The target is ribonuclease VapC from Saprospirales, with the sequence: MKRIVLDTNAYAALTKGEIAIKGVIENADQVILPVFVLAELLFGFKNGSQEQANTVLLDNFIQLPGVSVYHSTNETAQIYADLAFELKQIGKPTPSNDIWIAACAIETGSVIITYDRHFLNIAKARIWQELR

The starting binder is a nanobody (VHH), numbered sequentially along its chain: QVQLQESGGGLVQAGGSLRLSCAASGSVRVINVADWDRQAPGKQRELVATIFRNGNTNYADSVKGRFTISRDNAKNTVYLQMNSLKPEDTAVYYCNAVVYTRSGSTGEYWGQGTQVTVSS

The predicted pose of the binder on its target:
Amino acid sequence: MKRIVLDTNAYAALTKGEIAIKGVIENADQVILPVFVLAELLFGFKNGSQEQANTVLLDNFIQLPGVSVYHSTNETAQIYADLAFELKQIGKPTPSNDIWIAACAIETGSVIITYDRHFLNIAKARIWQELR
Amino acid sequence: QVQLQESGGGLVQAGGSLRLSCAASGSVRVINVADWDRQAPGKQRELVATIFRNGNTNYADSVKGRFTISRDNAKNTVYLQMNSLKPEDTAVYYCNAVVYTRSGSTGEYWGQGTQVTVSS
Repeated sequence: MKRIVLDTNAYAALTKGEIAIKGVIENADQVILPVFVLAELLFGFKNGSQEQANTVLLDNFIQLPGVSVYHSTNETAQIYADLAFELKQIGKPTPSNDIWIAACAIETGSVIITYDRHFLNIAKARIWQELR
Repeated sequence: QVQLQESGGGLVQAGGSLRLSCAASGSVRVINVADWDRQAPGKQRELVATIFRNGNTNYADSVKGRFTISRDNAKNTVYLQMNSLKPEDTAVYYCNAVVYTRSGSTGEYWGQGTQVTVSS
């Protein structure tokens, strides 16, 4: 996969040493962290006992070649609105941050790397085949 | 179905310029992202340039300042302007795109490639 978006649970799996995630990240040309994933990770670190160590680990990861944080734009908001409406229409309401993550992935043409199966309800999104 | 067709390759002297084109045809609604890749003989494929849906771009360090990627959404076409060409730029150049189709799906597509040869 040329370009991937990491969901929060995919980054967590990486830090636990899960081999499938390591392989996906190592084979990607570009690894994108939506700013919303960054926010969820940082909040989780504040709730835990290892905030400084986890923040340093995340910062080191972001500084790796090919890894970047993706900032949202007005176009991201338009994609978000379309996704949220479509999910509501099919009776599958989804947490706001997950819709933002999907919007970022669609805008960047990335495959979403996640363990959260409700991303499979988003027909426009490209989802990691291991999830299916 | 979507098809990508590259054009504009050829033989050029070192220091010269070429402009590559990648035209997307078929069931194209939006090109979400497009890349130019290149592969020289005996080397791995290299990502050269990227243009995103919002117009943001990225370049390999080896081509920064010499190559410019651009897009014309009305024509569903992506361009690579290559200036100050060097013999080490000799490669087959491939267009790659992730396209949102008129059928409502998203797919990744590759062109067949165009040869660029830079002579000293």

All structures are predicted, and the binding outcomes are computed from their interfaces rather than measured.

The first step, F52G+V98L+T106W, is predicted to make the nanobody bind the target far worse. In the starting design, Phe52 in CDR2 rests against target Arg3 and Thr108. In CDR3, Val98 lies against target Gly109 and Arg126, while Thr106 touches that same arginine and hydrogen-bonds to the backbone of target Lys124. The variant cannot be placed reliably on the target. Removing the aromatic ring or crowding CDR3 with larger side chains could each be responsible, and the starting design is retained.

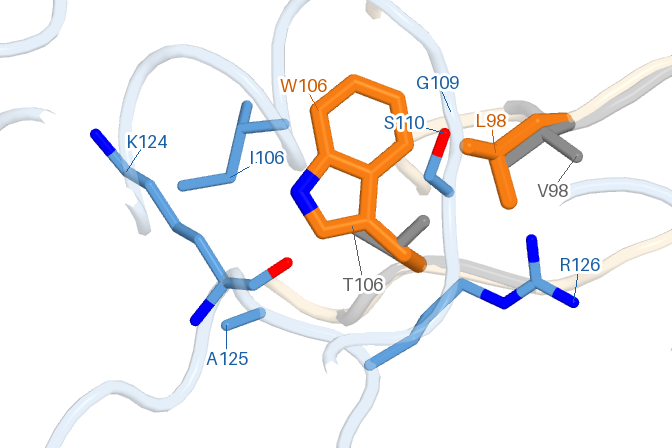
T106W and V98L, overlaid on the earlier pose near target Gly109, Lys124 and Arg126, with old side chains in gray, new ones in orange and target residues in blue. These views use one predicted model apiece and draw its polar contacts as dashes; some don't hold up in repeat predictions, and the text doesn't count them.

The next step is V30I, in CDR1, and predicted binding shows essentially no change. Neither valine nor the slightly larger isoleucine makes a persistent contact with the target, so the extra methyl group probably has nothing to act on. Val30 is kept.

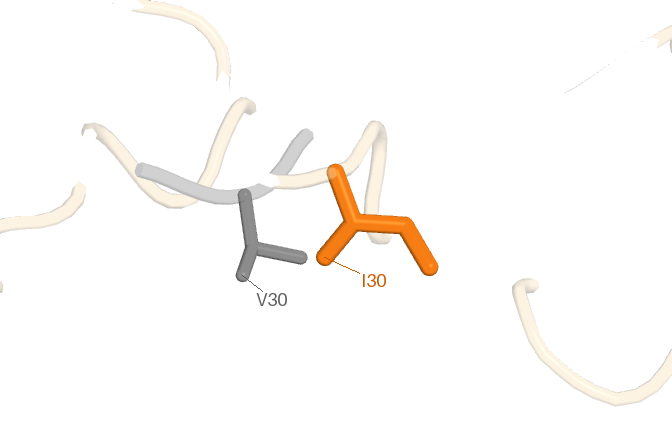
V30I, with no target residue near enough to be drawn.

N54R, in CDR2, is expected to be highly beneficial for binding relative to the best design so far. Asn54 only grazes the target. Arg54 forms a salt bridge with target Glu107, hydrogen-bonds to target Tyr70, Thr76 and the His71 backbone, and lies along target Tyr70 and Thr73. Its length and charged tip appear to bring this polar patch within reach. Elsewhere, binder Trp110 comes to rest against target Lys2, while binder Asp35 loses its packing there but keeps its salt bridges. N54R is carried forward.

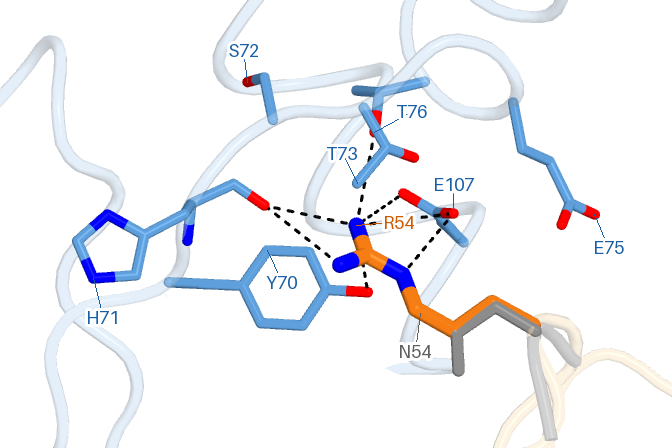
N54R beside target Tyr70, His71, Thr73, Thr76 and Glu107.

In the D35Q variant, the modelled association is far weaker than in the best design so far. Asp35, in CDR1, forms salt bridges with target Lys2 and Arg3. Glutamine is longer and uncharged, and the variant has no dependable binding pose. The loss of a negative charge facing these basic residues is a plausible cause, and Asp35 stays.

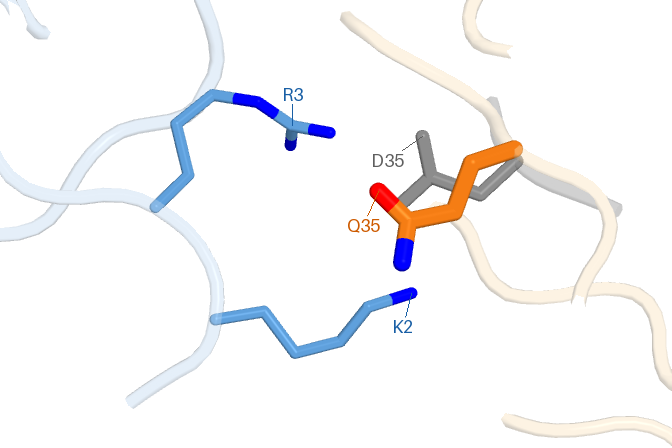
D35Q, overlaid on the earlier pose, with target Lys2 and Arg3.

Introducing R53S+R54N+T101S raises the predicted affinity. In CDR2, Arg53 has a salt bridge to target Glu75, whereas Ser53 hydrogen-bonds to target Tyr70 and Glu107. The restored Asn54 gives up the salt bridge to Glu107 but still lies against target Tyr70 and bonds to the His71 backbone. Position 101, in CDR3, makes no lasting contact with either side chain. Target Glu75 now pairs with binder Arg29 and hydrogen-bonds to binder Asn32, and binder Phe52 gains target Ile32, although binder Val33, Val98 and Thr106 lose contacts with target Gly109, Arg126 and Lys124, respectively. The small serine may let CDR1 and CDR2 settle differently, but no substitution is tested alone here. All three are carried forward.

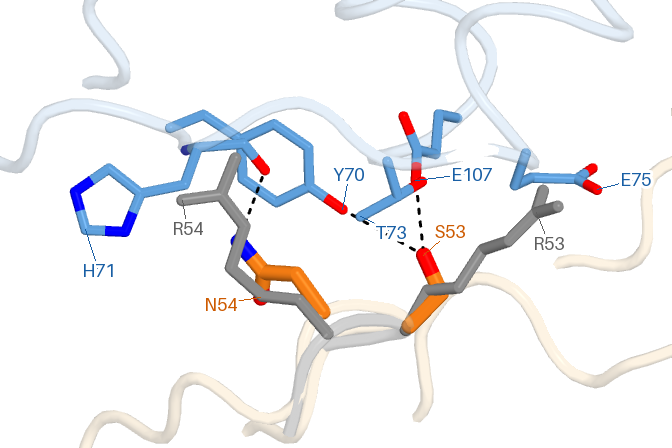
R54N and R53S, with the old binder overlaid on the new pose, near target Tyr70, His71, Glu75 and Glu107.

V30I is then applied to this new background, where it is predicted to be detrimental to binding. Both valine and isoleucine merely brush target Glu75. However, the hydrogen bond from binder Asn32 to Glu75 disappears, as does the packing of binder Val98 and Tyr100 against target Gly109 and Ile106, respectively. The cost therefore seems indirect, perhaps a small shift of the loops, and the substitution is dropped.

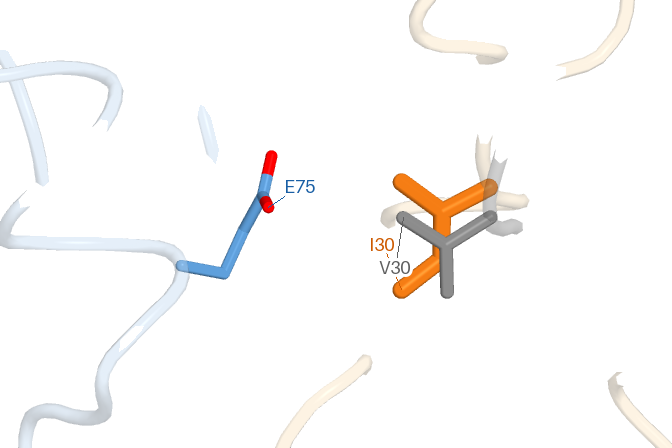
V30I next to target Glu75.

R29Y, also in CDR1, is computed to make the nanobody bind far worse. Arg29 forms a salt bridge with Glu75 on a target helix, whereas the neutral tyrosine only skims target Gln78. Binder Thr106 gains contact with target Ile106, but the same Asn32, Val98 and Tyr100 contacts are lost as in the preceding step. Depriving Glu75 of its polar partners probably contributes, and Arg29 is retained.

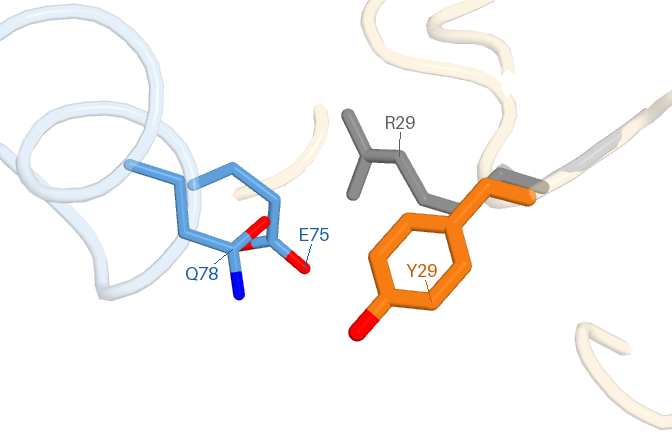
R29Y with target Glu75 and Gln78.

With Y100K, in CDR3, predicted binding moves downward. Tyr100 lies against target Ile79, Ile106 and Lys124 and hydrogen-bonds to target Asp82. Lys100 turns instead to target Glu75 for a salt bridge and to Gln78 for a hydrogen bond. Binder Arg29 loses its own bridge to Glu75, binder Val98 and Gly104 lose contacts, and binder Asn58 gains one with target Gln30. For lysine, the new interactions apparently do not repay those given up, so Tyr100 stays.

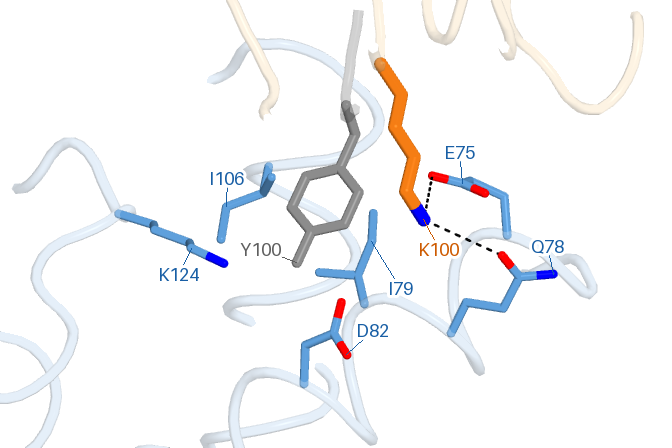
Y100K among target Glu75, Gln78, Ile79, Asp82, Ile106 and Lys124.

D35N is expected to be strongly detrimental to binding relative to the best design so far. Asparagine closely matches aspartate in size and shape but cannot form its salt bridges with target Lys2 and Arg3, and no reliable complex emerges. Together with D35Q, this suggests that the negative charge itself matters at binder position 35, where aspartate is again kept.

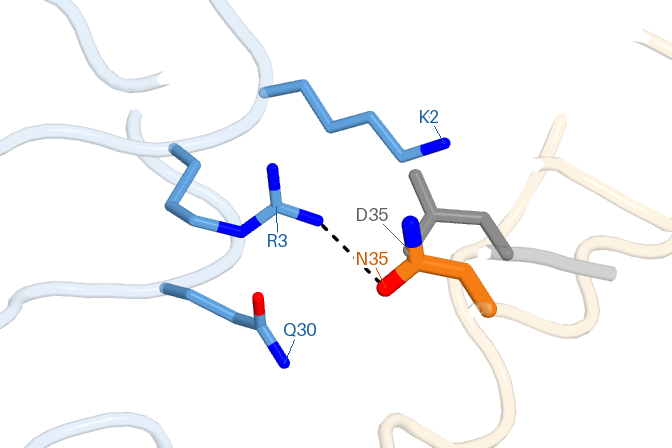
D35N with target Lys2, Arg3 and Gln30.

In the V33A variant, the computed hold on the target is much weaker than in the best design so far. Both side chains, in CDR1, touch target Thr108, though alanine offers less nonpolar surface. Binder Val30, Asp35 and Asn58 gain contacts, while binder Asn32, Val98 and Tyr100 lose theirs with target Glu75, Gly109 and Ile106. Valine may help seat the loops, but the contacts alone do not explain so large a drop. Val33 remains.

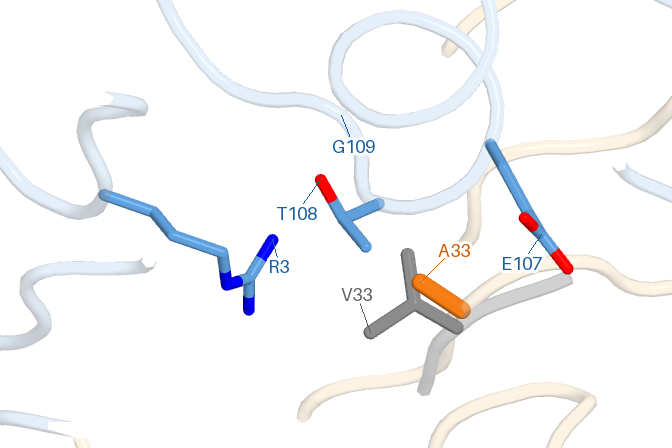
V33A near target Arg3, Glu107, Thr108 and Gly109.

Introducing R29L+V33I+N54F sharply lowers the predicted affinity. Leucine removes the charge that pairs with target Glu75, isoleucine adds bulk against target Thr108, and phenylalanine replaces the amide that bonds to the backbone of target His71. The variant has no trustworthy pose, so the damage cannot be divided among the substitutions. None is kept.

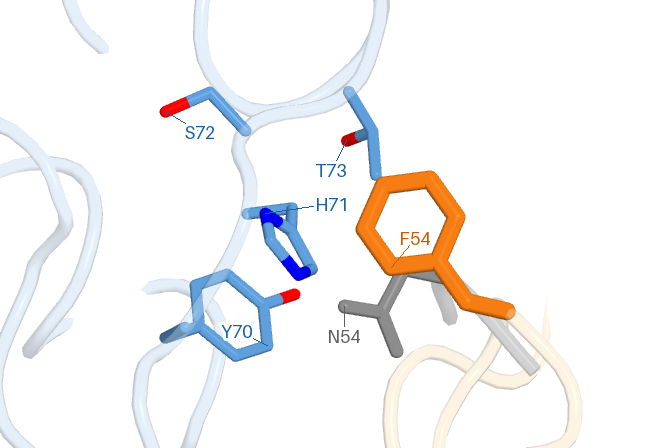
N54F beside target Tyr70, His71, Ser72 and Thr73.

Applied to CDR2, T50I is predicted to be very detrimental to binding. Thr50 hydrogen-bonds to target Gln30, whereas isoleucine, lacking a hydroxyl, can only lean against it. The changes spread: binder Asn96 switches from target Lys2 to Arg3, binder Phe52 leaves Arg3, and binder Arg29 loses its salt bridge to target Glu75. New contacts from binder Asn32 and Val98 evidently fail to compensate. The threonine, which is retained, may help keep the two surfaces aligned.

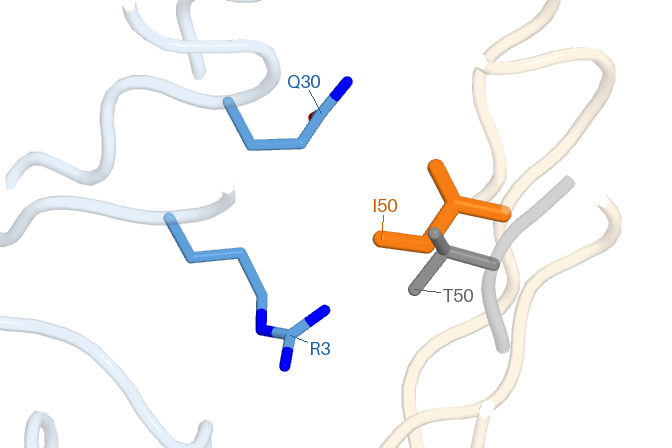
T50I with target Arg3 and Gln30.

F52P+N96I+G104L makes the nanobody bind far worse in the prediction. By this stage Phe52 lies against target Arg3, Ile32, Tyr70 and Thr108. In CDR3, Asn96 hydrogen-bonds to target Lys2, and the Gly104 backbone to target Lys124. The variant cannot be positioned with confidence. As in the first step, loss of the aromatic ring is a reasonable suspect but is not isolated, and the set is discarded.

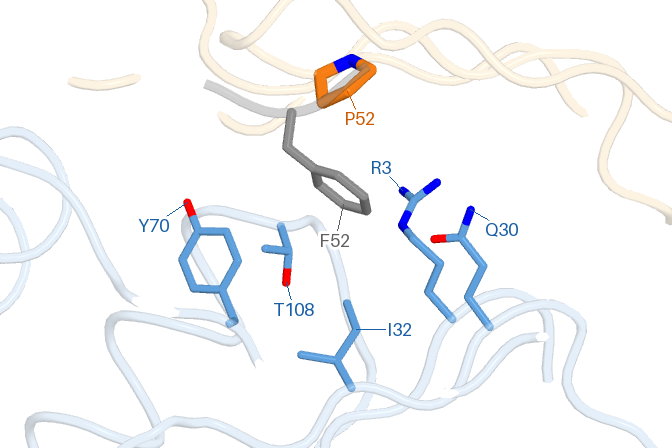
F52P among target Arg3, Gln30, Ile32, Tyr70 and Thr108.

For N96D, the direction of predicted binding is downward. The hydrogen bond from Asn96 to target Lys2 becomes a salt bridge, but binder Asn32, Val98 and Tyr100 lose contacts with target Glu75, Gly109 and Ile106. Since binder Asp35 and Asp37 already pair with Lys2, another carboxylate may add more crowding of like charges than attraction. Asn96 stays.

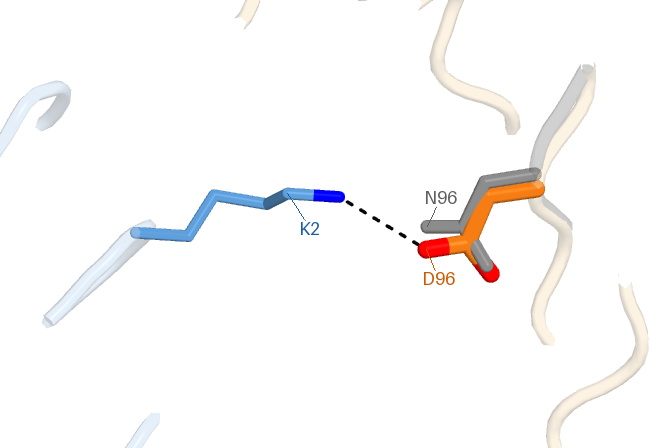
N96D facing target Lys2.

Y100R is expected to be beneficial for binding relative to the best design so far. Arg100 leaves the tyrosine's site around target Ile79, Asp82, Ile106 and Lys124, lying instead along target Glu75, forming a salt bridge with it and hydrogen-bonding to target Gln78. Binder Arg29 cedes its bridge, binder Val98 and Gly104 lose contacts, and binder Asn58 meets target Gln30. These are the same changes seen with lysine, so they do not explain the opposite outcome. The flat guanidinium group may engage Glu75 and Gln78 with better geometry than an amine. Y100R is carried forward.

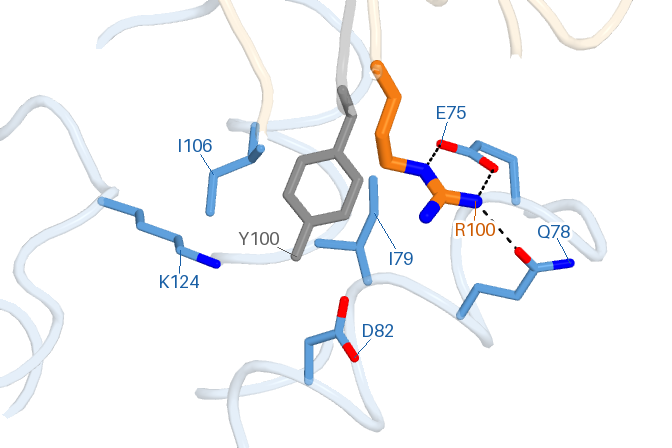
Y100R among target Glu75, Gln78, Ile79, Asp82, Ile106 and Lys124.

In the R100L variant, modelled binding is far weaker than in the best design so far. Leucine loses the arginine's interactions with target Glu75 and Gln78 and finds no stable replacement. Binder Arg29 also lets go of Gln78, and binder Asn32 of Glu75. This suggests that Arg100, which is kept, supports a polar network shared with CDR1.

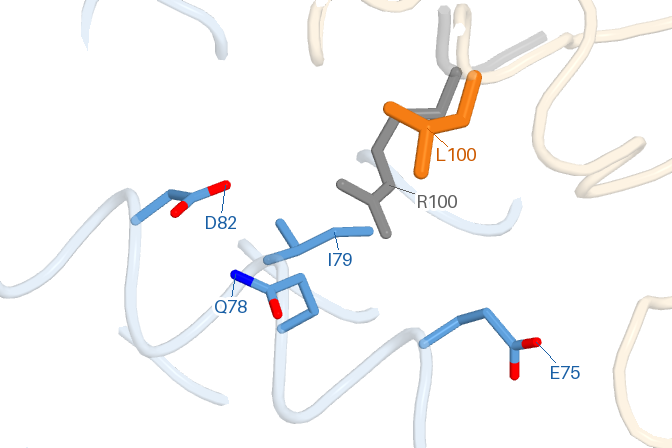
R100L near target Glu75, Gln78, Ile79 and Asp82.

Introducing N54L greatly lowers the computed affinity. Asn54 now sits against target Tyr70 and His71 and hydrogen-bonds to the histidine's backbone and side chain. Leucine, similar in size but nonpolar, touches only target Thr73. Binder Ser53 also loses its bond to target Tyr70, and binder Phe52 and Asn32 lose contacts with target Arg3 and Glu75. Hydrogen bonding at position 54 appears to anchor CDR2, and asparagine is retained.

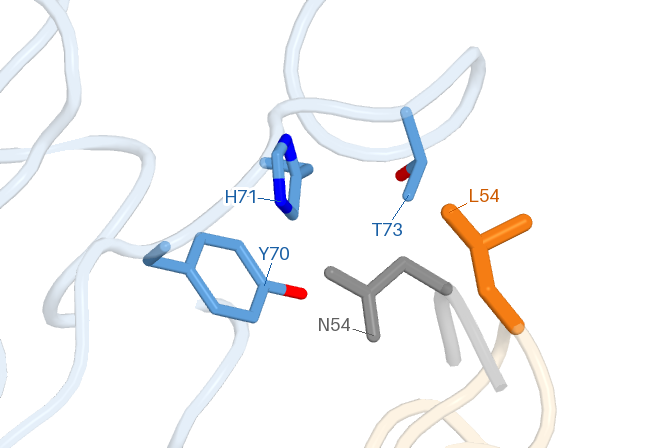
N54L beside target Tyr70, His71 and Thr73.

Applied at the same position, N54W is predicted to be highly detrimental to binding. Tryptophan spreads over target Tyr70, Thr73 and Thr108 but does not reproduce the asparagine's hydrogen bonds to target His71. Binder Thr50 gains packing against target Gln30, while binder Phe52 parts from target Tyr70 and binder Asn32 from target Glu75. A larger surface seems a poor substitute for polar bonds here, and Asn54 stays.

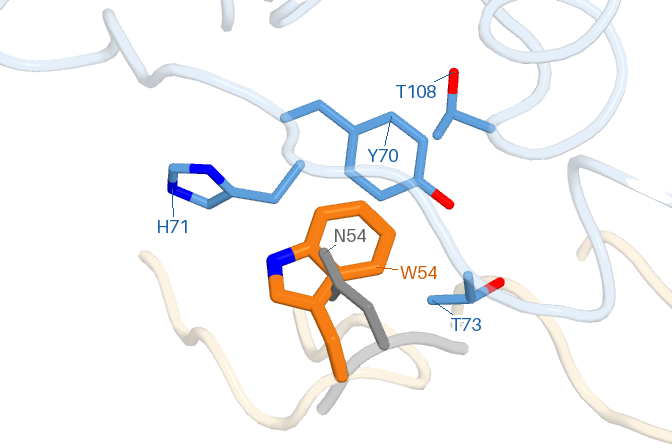
N54W with target Tyr70, His71, Thr73 and Thr108.

The best design overall carries R53S+Y100R+T101S, with position 54 back at its original asparagine. It has a confidently modelled interface and is predicted to bind far better than the starting nanobody.

Its sequence is: QVQLQESGGGLVQAGGSLRLSCAASGSVRVINVADWDRQAPGKQRELVATIFSNGNTNYADSVKGRFTISRDNAKNTVYLQMNSLKPEDTAVYYCNAVVRSRSGSTGEYWGQGTQVTVSS

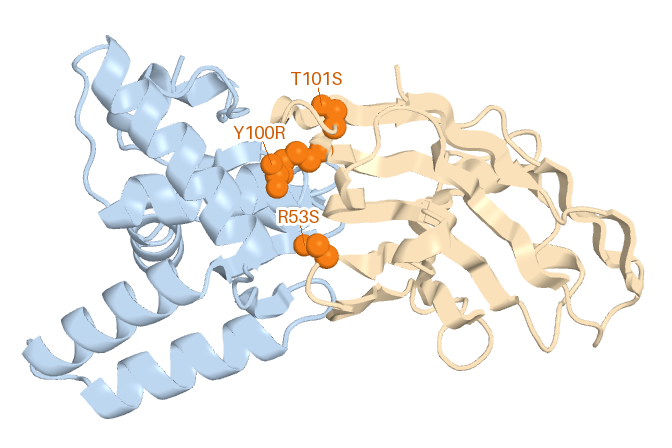
The whole final complex, with the target in pale blue, the binder in pale orange and the side chains that differ from the start as orange spheres.

For this target, the predictions favor a binder that complements two oppositely charged patches. Target Lys2 and Arg3 call for a negative charge at binder position 35, supported at Lys2 by framework Asp37 and a neutral Asn96. Target Glu75 and Gln78 are best met by binder Arg100, together with Arg29 and Asn32. Between these patches, the favored design places Val33 and the aromatic Phe52 against target Thr108, and uses hydrogen-bonding CDR2 side chains: Thr50 for target Gln30, Ser53 for target Tyr70 and Glu107, and Asn54 for target His71. Arginine also serves at position 54 in the background containing Arg53.

The predictions disfavor neutral amides at binder position 35, an added acid at 96, hydrophobic side chains at 50 or 54, tyrosine at 29, alanine at 33, and leucine or even lysine at 100. Isoleucine at 30 offers no predicted gain and can carry a cost. A new contact should always be weighed against those it displaces elsewhere in the interface.